How does a helical protein grip a surface where greasy patches lie among acidic and basic side chains? That is the problem posed by this site, made of strands and loops, on a multiubiquitin domain-containing protein from Burkholderiales. All structures and binding effects described here are computed predictions rather than measurements.

The target sequence, possibly one domain of the full protein: MSTQQPSQGAAEHRPPPHPHPVQYEIFVNGKPRKYHHEQISYEDVVRLAFPEGPFDILYTVAFANLHGHDGTLAPGQSTAVHNGMEFRVRKTNRS

The starting binder, a 94-residue minibinder: GEEKQEAINDLRFLFFKVYKLFQEVNGSPKIEGLFKKRRKGGFTLKDMLKFLEMIKKNFEKNENEDDEDEEKRRRRRKLRRLIRKAYKLVRKLL

A model of the two together, with the target as the first chain:
């Protein structure tokens, strides 16, 4: 896969080398993670918490910001990412 | 086991909320060392208990401030409930 930073020549609309230099440090179930997008989805957080799945059950996802609002994410929802953000991801007992 | 780890994760998240709300009510930062340990992953149940005791003492000393508006008073009540909940969970895990 091409990783040319000057991708102006390659015209591939984007390898995973970052669209911008900003990186965030977040915590998912107490583990530090680096994250480099300005938004994070329910699905992204679940995969960070449980990389092996399962992905066909419902999780509860709560978040808290050091400065700003707390909340939850439902499937398909996203929230803005901030440094120091905490996520709590819990499996439910229901499929 | 897994249930104990889930309870530890719950407590860590609750503690973050306690810290955050404490800062909103009191300004900060007597527990800033806690957040340095959080980044390094060395945050233990003993650490949480020590900091909860410190927060509780500070909170009780400032309980009779007369200049509080109703919103700040509501935040203090919420903080008190969260501190109590956190204590119960820490002691259950120790």
């Amino acid at each position: 896969m091409s990783t040319q930073q000057p991708s102006q020549g390659a015209a591939e609309h984007r390898p995973p080398p970052h669209p911008h230099p900003v990186q965030y440090e977040i915590f998912v179930n107490g583990k530090p993670r680096k994250y480099h997008h300005e938004q994070i989805s329910y699905e992204d957080v679940v995969r960070l918490a449980f990389p092996e799945g399962p992905f066909d059950i419902l999780y509860t996802v709560a978040f808290a910001n050091l400065h700003g609002h707390d909340g939850t994410l439902a499937p398909g929802q996203s929230t803005a990412v901030h440094n120091g953000m905490e996520f709590r991801v819990r499996k439910t007992n229901r499929s | 086991g897994e249930e104990k780890q889930e309870a530890i994760n719950d407590l860590r998240f609750l503690f973050f909320k306690v810290y955050k709300l404490f800062q909103e009510v009191n300004g900060s930062p007597k527990i800033e060392g806690l957040f340095k340990k959080r980044r390094k992953g060395g945050f233990t149940l003993k650490d949480m208990l020590k900091f909860l005791e410190m927060i509780k003492k500070n909170f009780e000393k400032n309980e009779n401030e007369d200049d509080e508006d109703e919103e700040k008073r509501r935040r203090r009540r919420k903080l008190r409930r969260l501190i109590r909940k956190a204590y119960k969970l820490v002691r259950k895990l120790l």

Each variant is made from the best design so far and compared with it. Mutations are always in the binder.

## Position 13

What does F13Q do in helix 1? Predicted binding is sharply reduced, and the model cannot place the binder reliably. The original ring lies against target A62, F63, A64, E86, F87 and R88. Glutamine is smaller and polar, so it probably cannot cover this largely nonpolar patch. F13 stays.

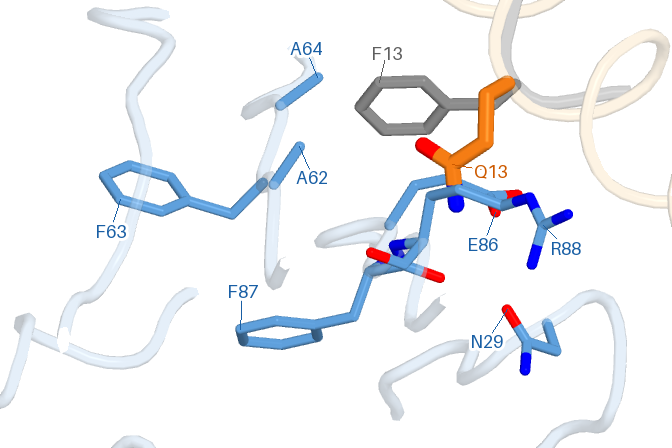
F13Q, laid onto the earlier design's pose, near target A62, F63, A64 and F87, with the old side chain gray, the new one orange and target residues blue. In every panel, a dashed line is a polar contact in that particular model; the text follows the consensus of the predictions, so the two can differ.

## Charge at position 6

How does E6K, also in helix 1, fare? The variant is far less likely to bind, by the model, and its placement is uncertain. E6 makes a salt bridge and a backbone hydrogen bond with target R88. Lysine reverses the charge and plausibly repels that arginine. E6 is kept.

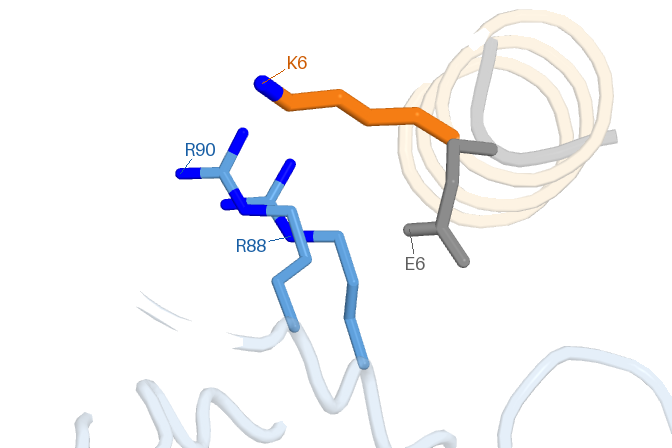
E6K beside target R88 and R90.

## Across helices 1 and 2

What happens when R12Y, K20I, F35I and R38S come together? The variant comes out behind in the prediction and is dropped. K20 hydrogen-bonds to the backbone of target N65 and G68 and pairs with D70, whereas isoleucine keeps only the contact with L66. The other mutations give up contacts with target G30 (position 12), L66 (position 35), and F27, G84 and E86 (position 38). Binder K17 picks up D70 and binder R39 moves from E25 to F27, apparently without making up the loss. No single mutation can be blamed.

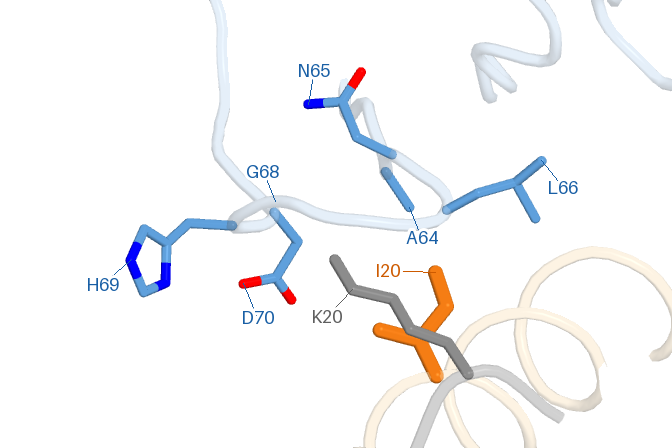
K20I near target N65, L66, G68 and D70.

## Position 16

What comes of F16I in helix 1? The modelled interaction gets much weaker. Isoleucine still meets target A64, L66 and E86 but loses N65. The binder also shifts, separating its E6 from target R88 and its R12 from G30. A branched side chain seems a poor substitute for the flat ring, even though both are hydrophobic. F16 remains.

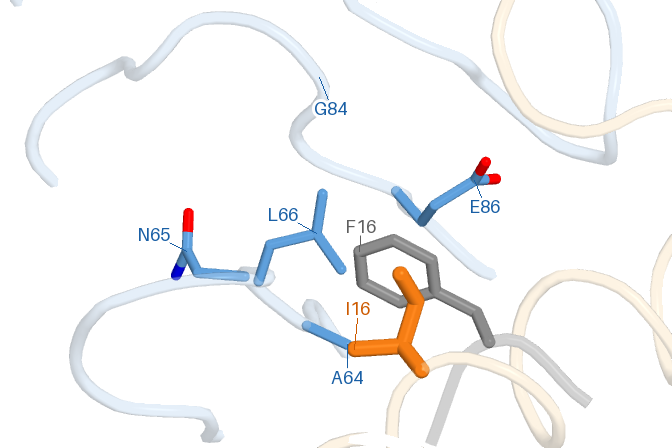
F16I near target A64, N65, L66 and E86.

## Position 10

Where does D10Y in helix 1 lead? This variant is expected to be a much weaker binder, with no dependable docking. D10 forms salt bridges with target R88 and R90. A bulky, neutral tyrosine cannot balance their charge, which is the likely cost. D10 is retained.

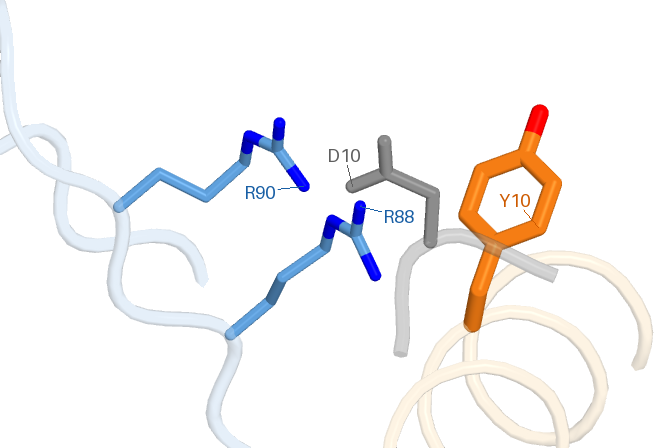
D10Y beside target R88 and R90.

## A hydrocarbon at position 6

And what about E6I? It falls far behind in the prediction and is set aside. Isoleucine rests against target R90, but both links to R88 disappear and the binder moves. New contacts form with target E86 and H67, while binder R38 loses F27 and G84, and binder K20 no longer nestles against N65. A polar side chain here may help hold helix 1 in register.

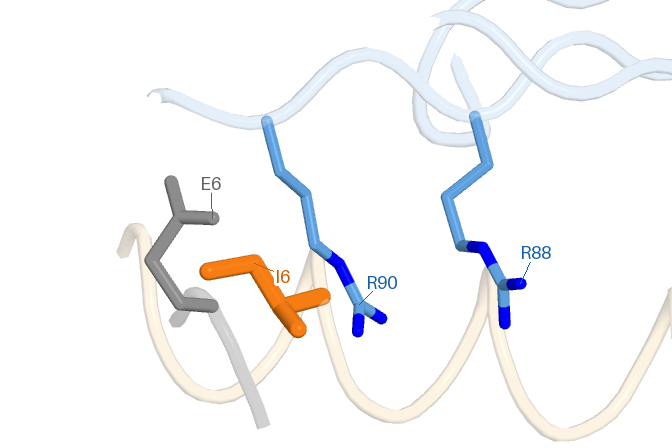
E6I beside target R88 and R90.

## Position 39

What is the effect of R39G in helix 2? Predicted binding is essentially unchanged. The salt bridge to target E25 goes, and glycine only grazes F27 and P32. That ion pair appears to add little in this design. With no gain, R39 stays.

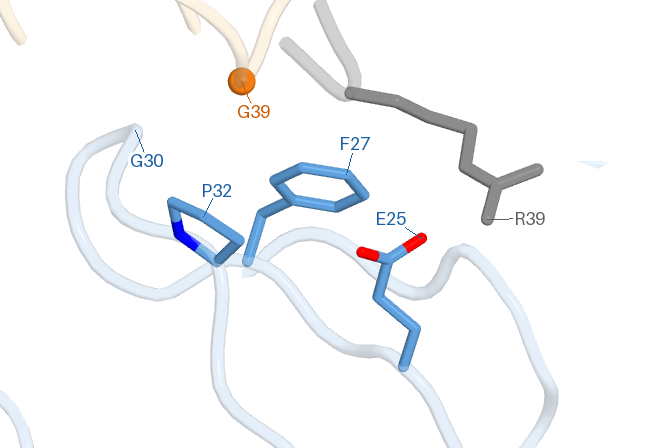
R39G near target E25, F27 and P32.

## Position 54

How does M54L in helix 3 turn out? Predicted binding is improved, and this becomes the best design so far. Neither side chain has a lasting contact with the target. Elsewhere, binder R38 releases target F27 and G84, while binder R39 leaves E25 for F27. Leucine might alter how the helices fit together, but the contacts do not explain the gain.

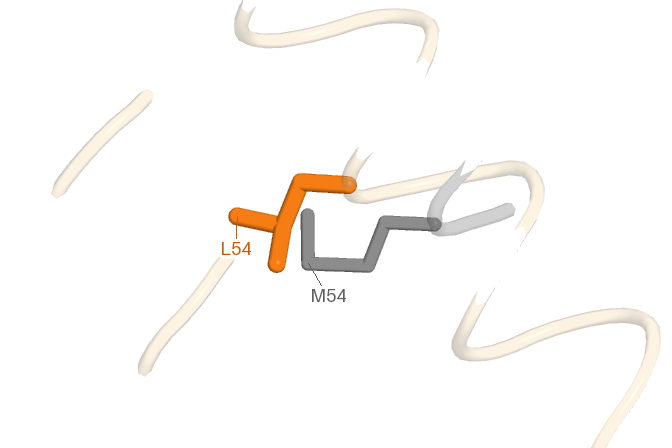
M54L, with no target residue close enough to draw.

## Position 13 alongside L54

What does F13Q do with L54 in place? The modelled interaction again gets far weaker, and no reliable arrangement emerges. Here the ring covers target A62, F63, A64, E86 and R88. A similar result in both backgrounds supports its role as an anchor, and F13 is kept.

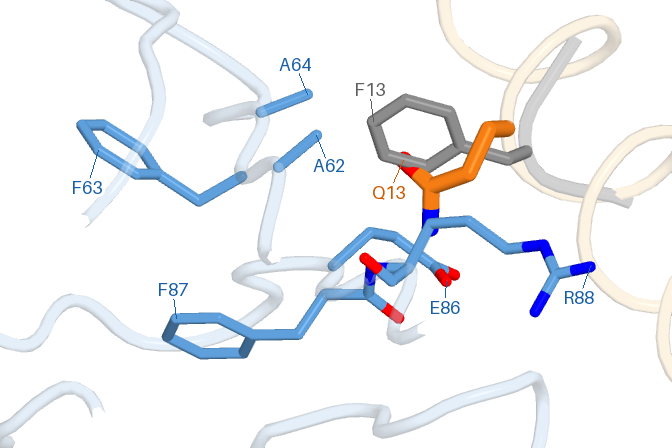
F13Q, laid onto the earlier design's pose, near target A62, F63, A64 and R88.

## Position 9

What follows from N9D in helix 1? The variant is less likely to bind, by the model, and is not kept. Both side chains lie against target N29 and R88, so the contacts offer no explanation. Aspartate gains no salt bridge, and partly burying its charge may carry a cost.

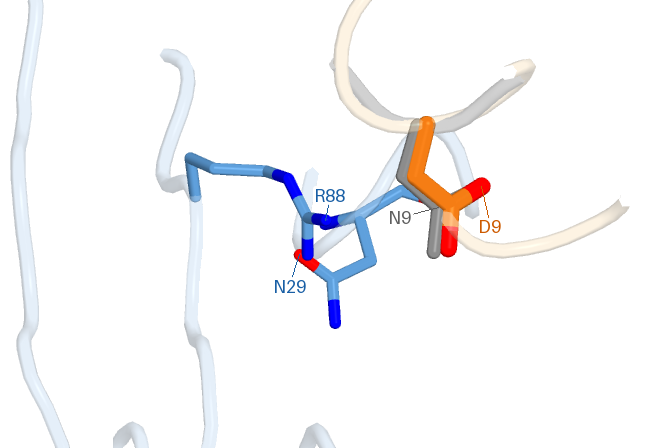
N9D beside target N29 and R88.

## Position 7

What does A7E in helix 1 bring? This variant is expected to be a stronger binder and becomes the best design so far. Neither residue engages the target directly, so the cause is unclear. Extra negative charge at this position might complement target R88 and R90 from a distance.

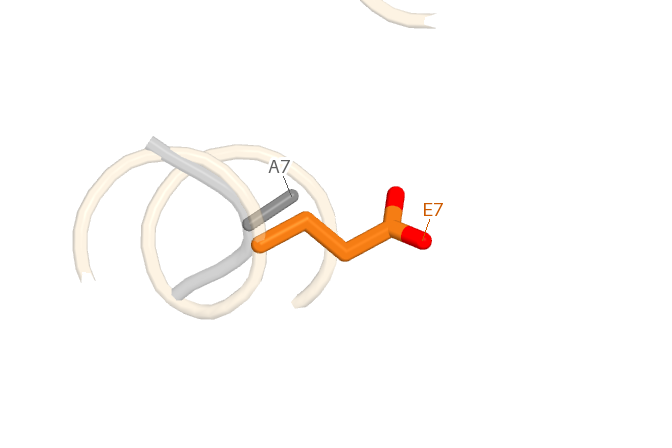
A7E, with no target residue close enough to draw.

## An amide at position 6

How does E6Q compare? Predicted binding is reduced, and E6 stays. Glutamine has nearly the shape of glutamate but no charge. It leans on target R90 and gives up both links to R88, while binder N9 also loses R88. The charge seems useful in this background.

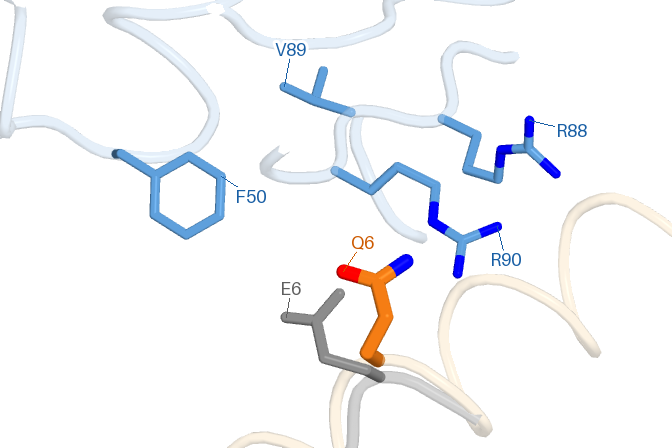
E6Q near target R88, V89 and R90.

## Positions 13, 16, 20 and 39

What is the result of making F13D, F16V, K20F and R39Y at once? The variant is expected to be a far weaker binder and is discarded, as the model finds no convincing way to dock it. The rings that cover the target around A64 give way to a small acid and a short branched side chain. Phenylalanine cannot reproduce the polar links of K20 to target N65, G68 and D70. R39, which by now lies against target F27, hydrogen-bonds to the backbone of G84 and pairs with E86, is replaced by a neutral ring. Earlier variants make positions 13 and 16 likely suspects, but none of these mutations is tested alone.

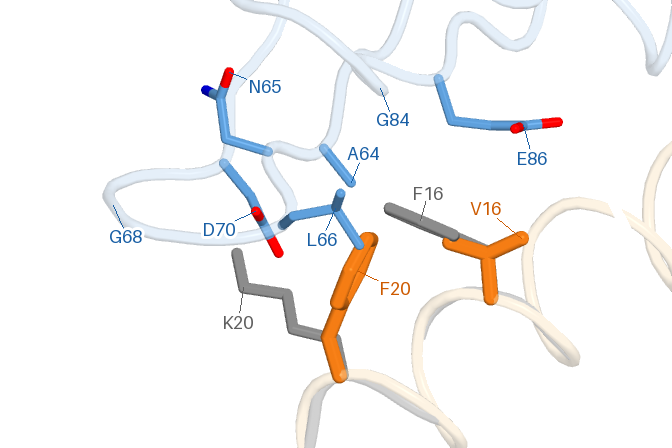
K20F and F16V, laid onto the earlier design's pose, near target A64, N65, L66 and D70.

## Position 6 with helix 2

What if E6Q is combined with G33R, F35Y and K40R in helix 2? The combination comes out ahead in the prediction, and all its mutations join the best design so far. Q6 trades target R88 for a hydrogen bond to the backbone of K91, and binder N9 again loses R88. Where K40 only brushes target E25, R40 lies against it and forms a salt bridge. Positions 33 and 35 have no steady contact with the target before or after.

Since E6Q alone comes out behind, its partners presumably offset or change its effect. The new salt bridge is a plausible contributor, but K40R is not tested alone.

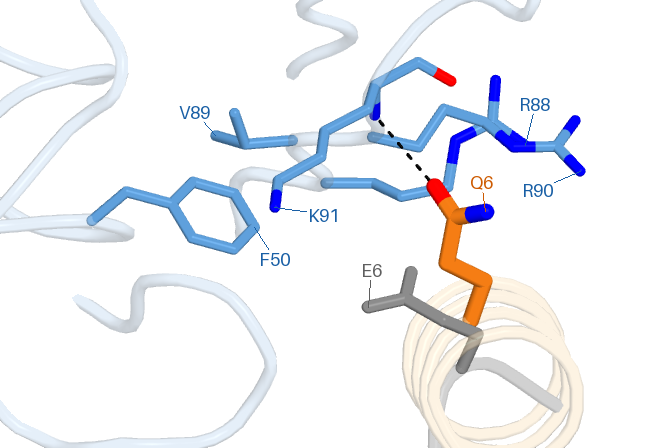
E6Q near target R88, R90 and K91.

## Positions 2, 6, 39 and 40

What do E2R, Q6A, R39Q and R40L do together? The modelled interaction gets much weaker, and the variant is dropped. Position 2 loses its salt bridge to target K91, and position 6 swaps its hydrogen bond with K91 for a backbone one with R88, which binder N9 also regains. Q39 keeps target F27 but loses G84 and E86, while L40 hardly reaches E25. Losing several ion pairs probably matters, though their shares cannot be separated.

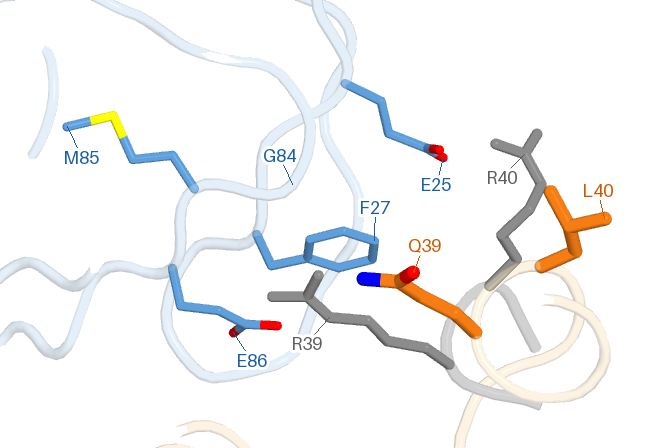
R39Q and R40L near target E25, F27, G84 and E86.

## Position 68

How does E68D, in a binder loop, perform? Predicted binding is about the same, and E68 stays. Neither acid holds on to the target. Shortening the side chain by one carbon preserves its charge, so there is probably little for the interface to notice.

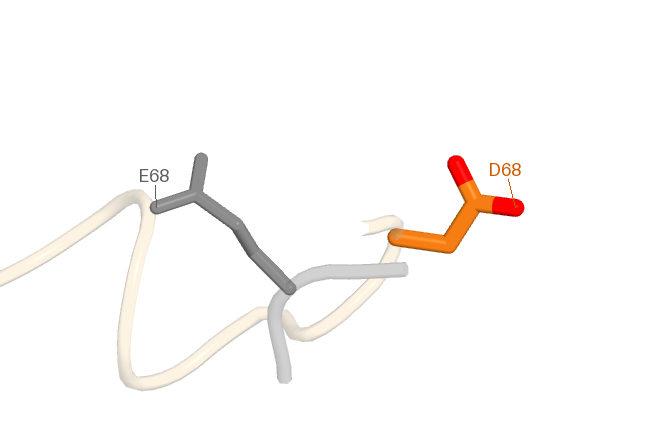
E68D, with no target residue close enough to draw.

## Position 42

What does G42V do in the loop after helix 2? The variant comes out roughly level in the prediction and is not adopted. Glycine has no lasting contact with the target, whereas valine rests against target K31. This extra contact may be too small to matter, or may be offset by a stiffer loop.

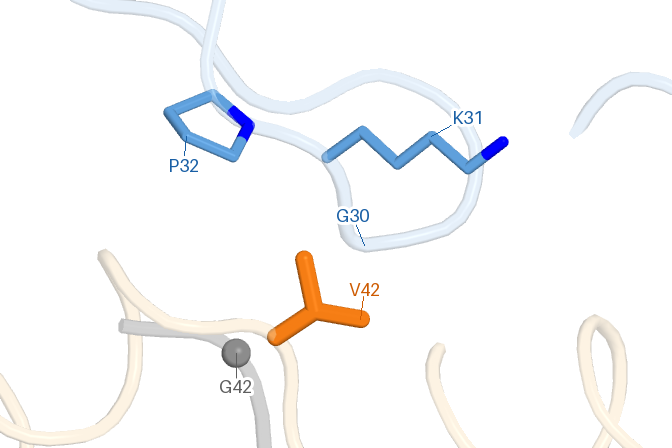
G42V near target G30, K31 and P32.

## Positions 30, 41, 72 and 94

What comes of K30E and G41K in helix 2, K72M in helix 4 and L94Q at the chain's end? The modelled interaction changes little, and none is carried forward. No steady contact with the target involves these positions, before or after. That may be why even a charge reversal is tolerated, although opposing effects could cancel.

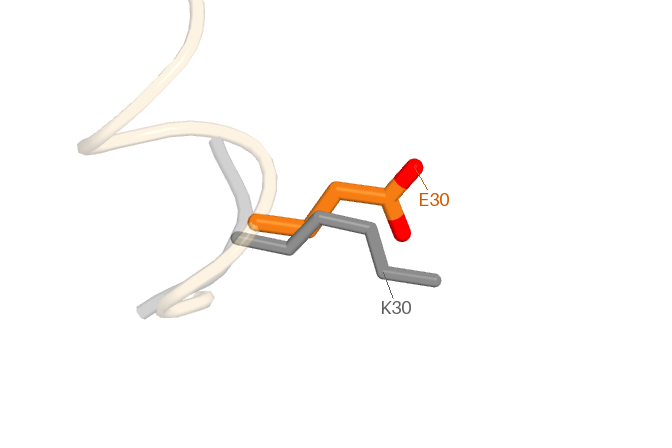
K30E, with no target residue close enough to draw.

## The resulting design

The overall best design carries E6Q, A7E, G33R, F35Y, K40R and M54L. It is expected to be a much stronger binder than the starting design, and the model is confident of its interface.

Its sequence: GEEKQQEINDLRFLFFKVYKLFQEVNGSPKIERLYKKRRRGGFTLKDMLKFLELIKKNFEKNENEDDEDEEKRRRRRKLRRLIRKAYKLVRKLL

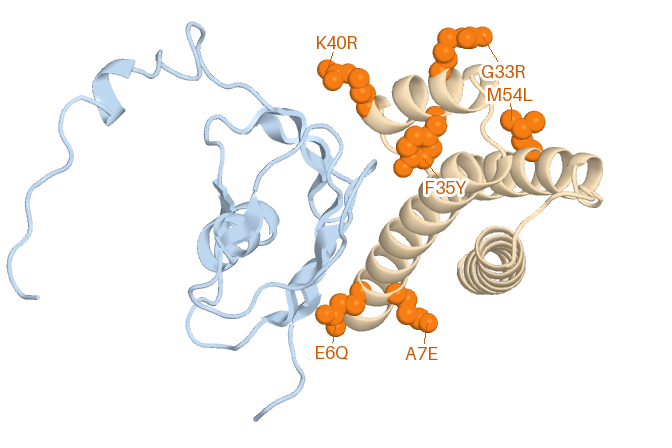
The whole final complex, with the target pale blue, the binder pale orange and side chains that differ from the start as orange spheres.

## What this target wants

The predictions favor two aromatic rings on helix 1. Binder F13 covers the target patch around A62, F63, A64 and F87, and F16 covers A64, N65 and L66, with Y19 also resting on L66. They disfavor a polar side chain at 13 or a smaller, branched one at 16.

Around this core, the predictions favor complementary charges. Binder D10 pairs with target R88 and R90, and neutral asparagine is preferred to aspartate at 9. Position 6 does best with glutamate, or with glutamine when the helix 2 mutations accompany it. Lysine or isoleucine at 6 and tyrosine at 10 are choices to avoid.

The final model also pairs binder E2 with target K91, K20 with D70, R39 with E86 and R40 with E25. Support for these is less direct, coming from combined mutations, and R39 appears dispensable in the starting design. Finally, the predictions favor E7 and L54, neither of which has a steady contact with the target, so positions outside the interface deserve attention too.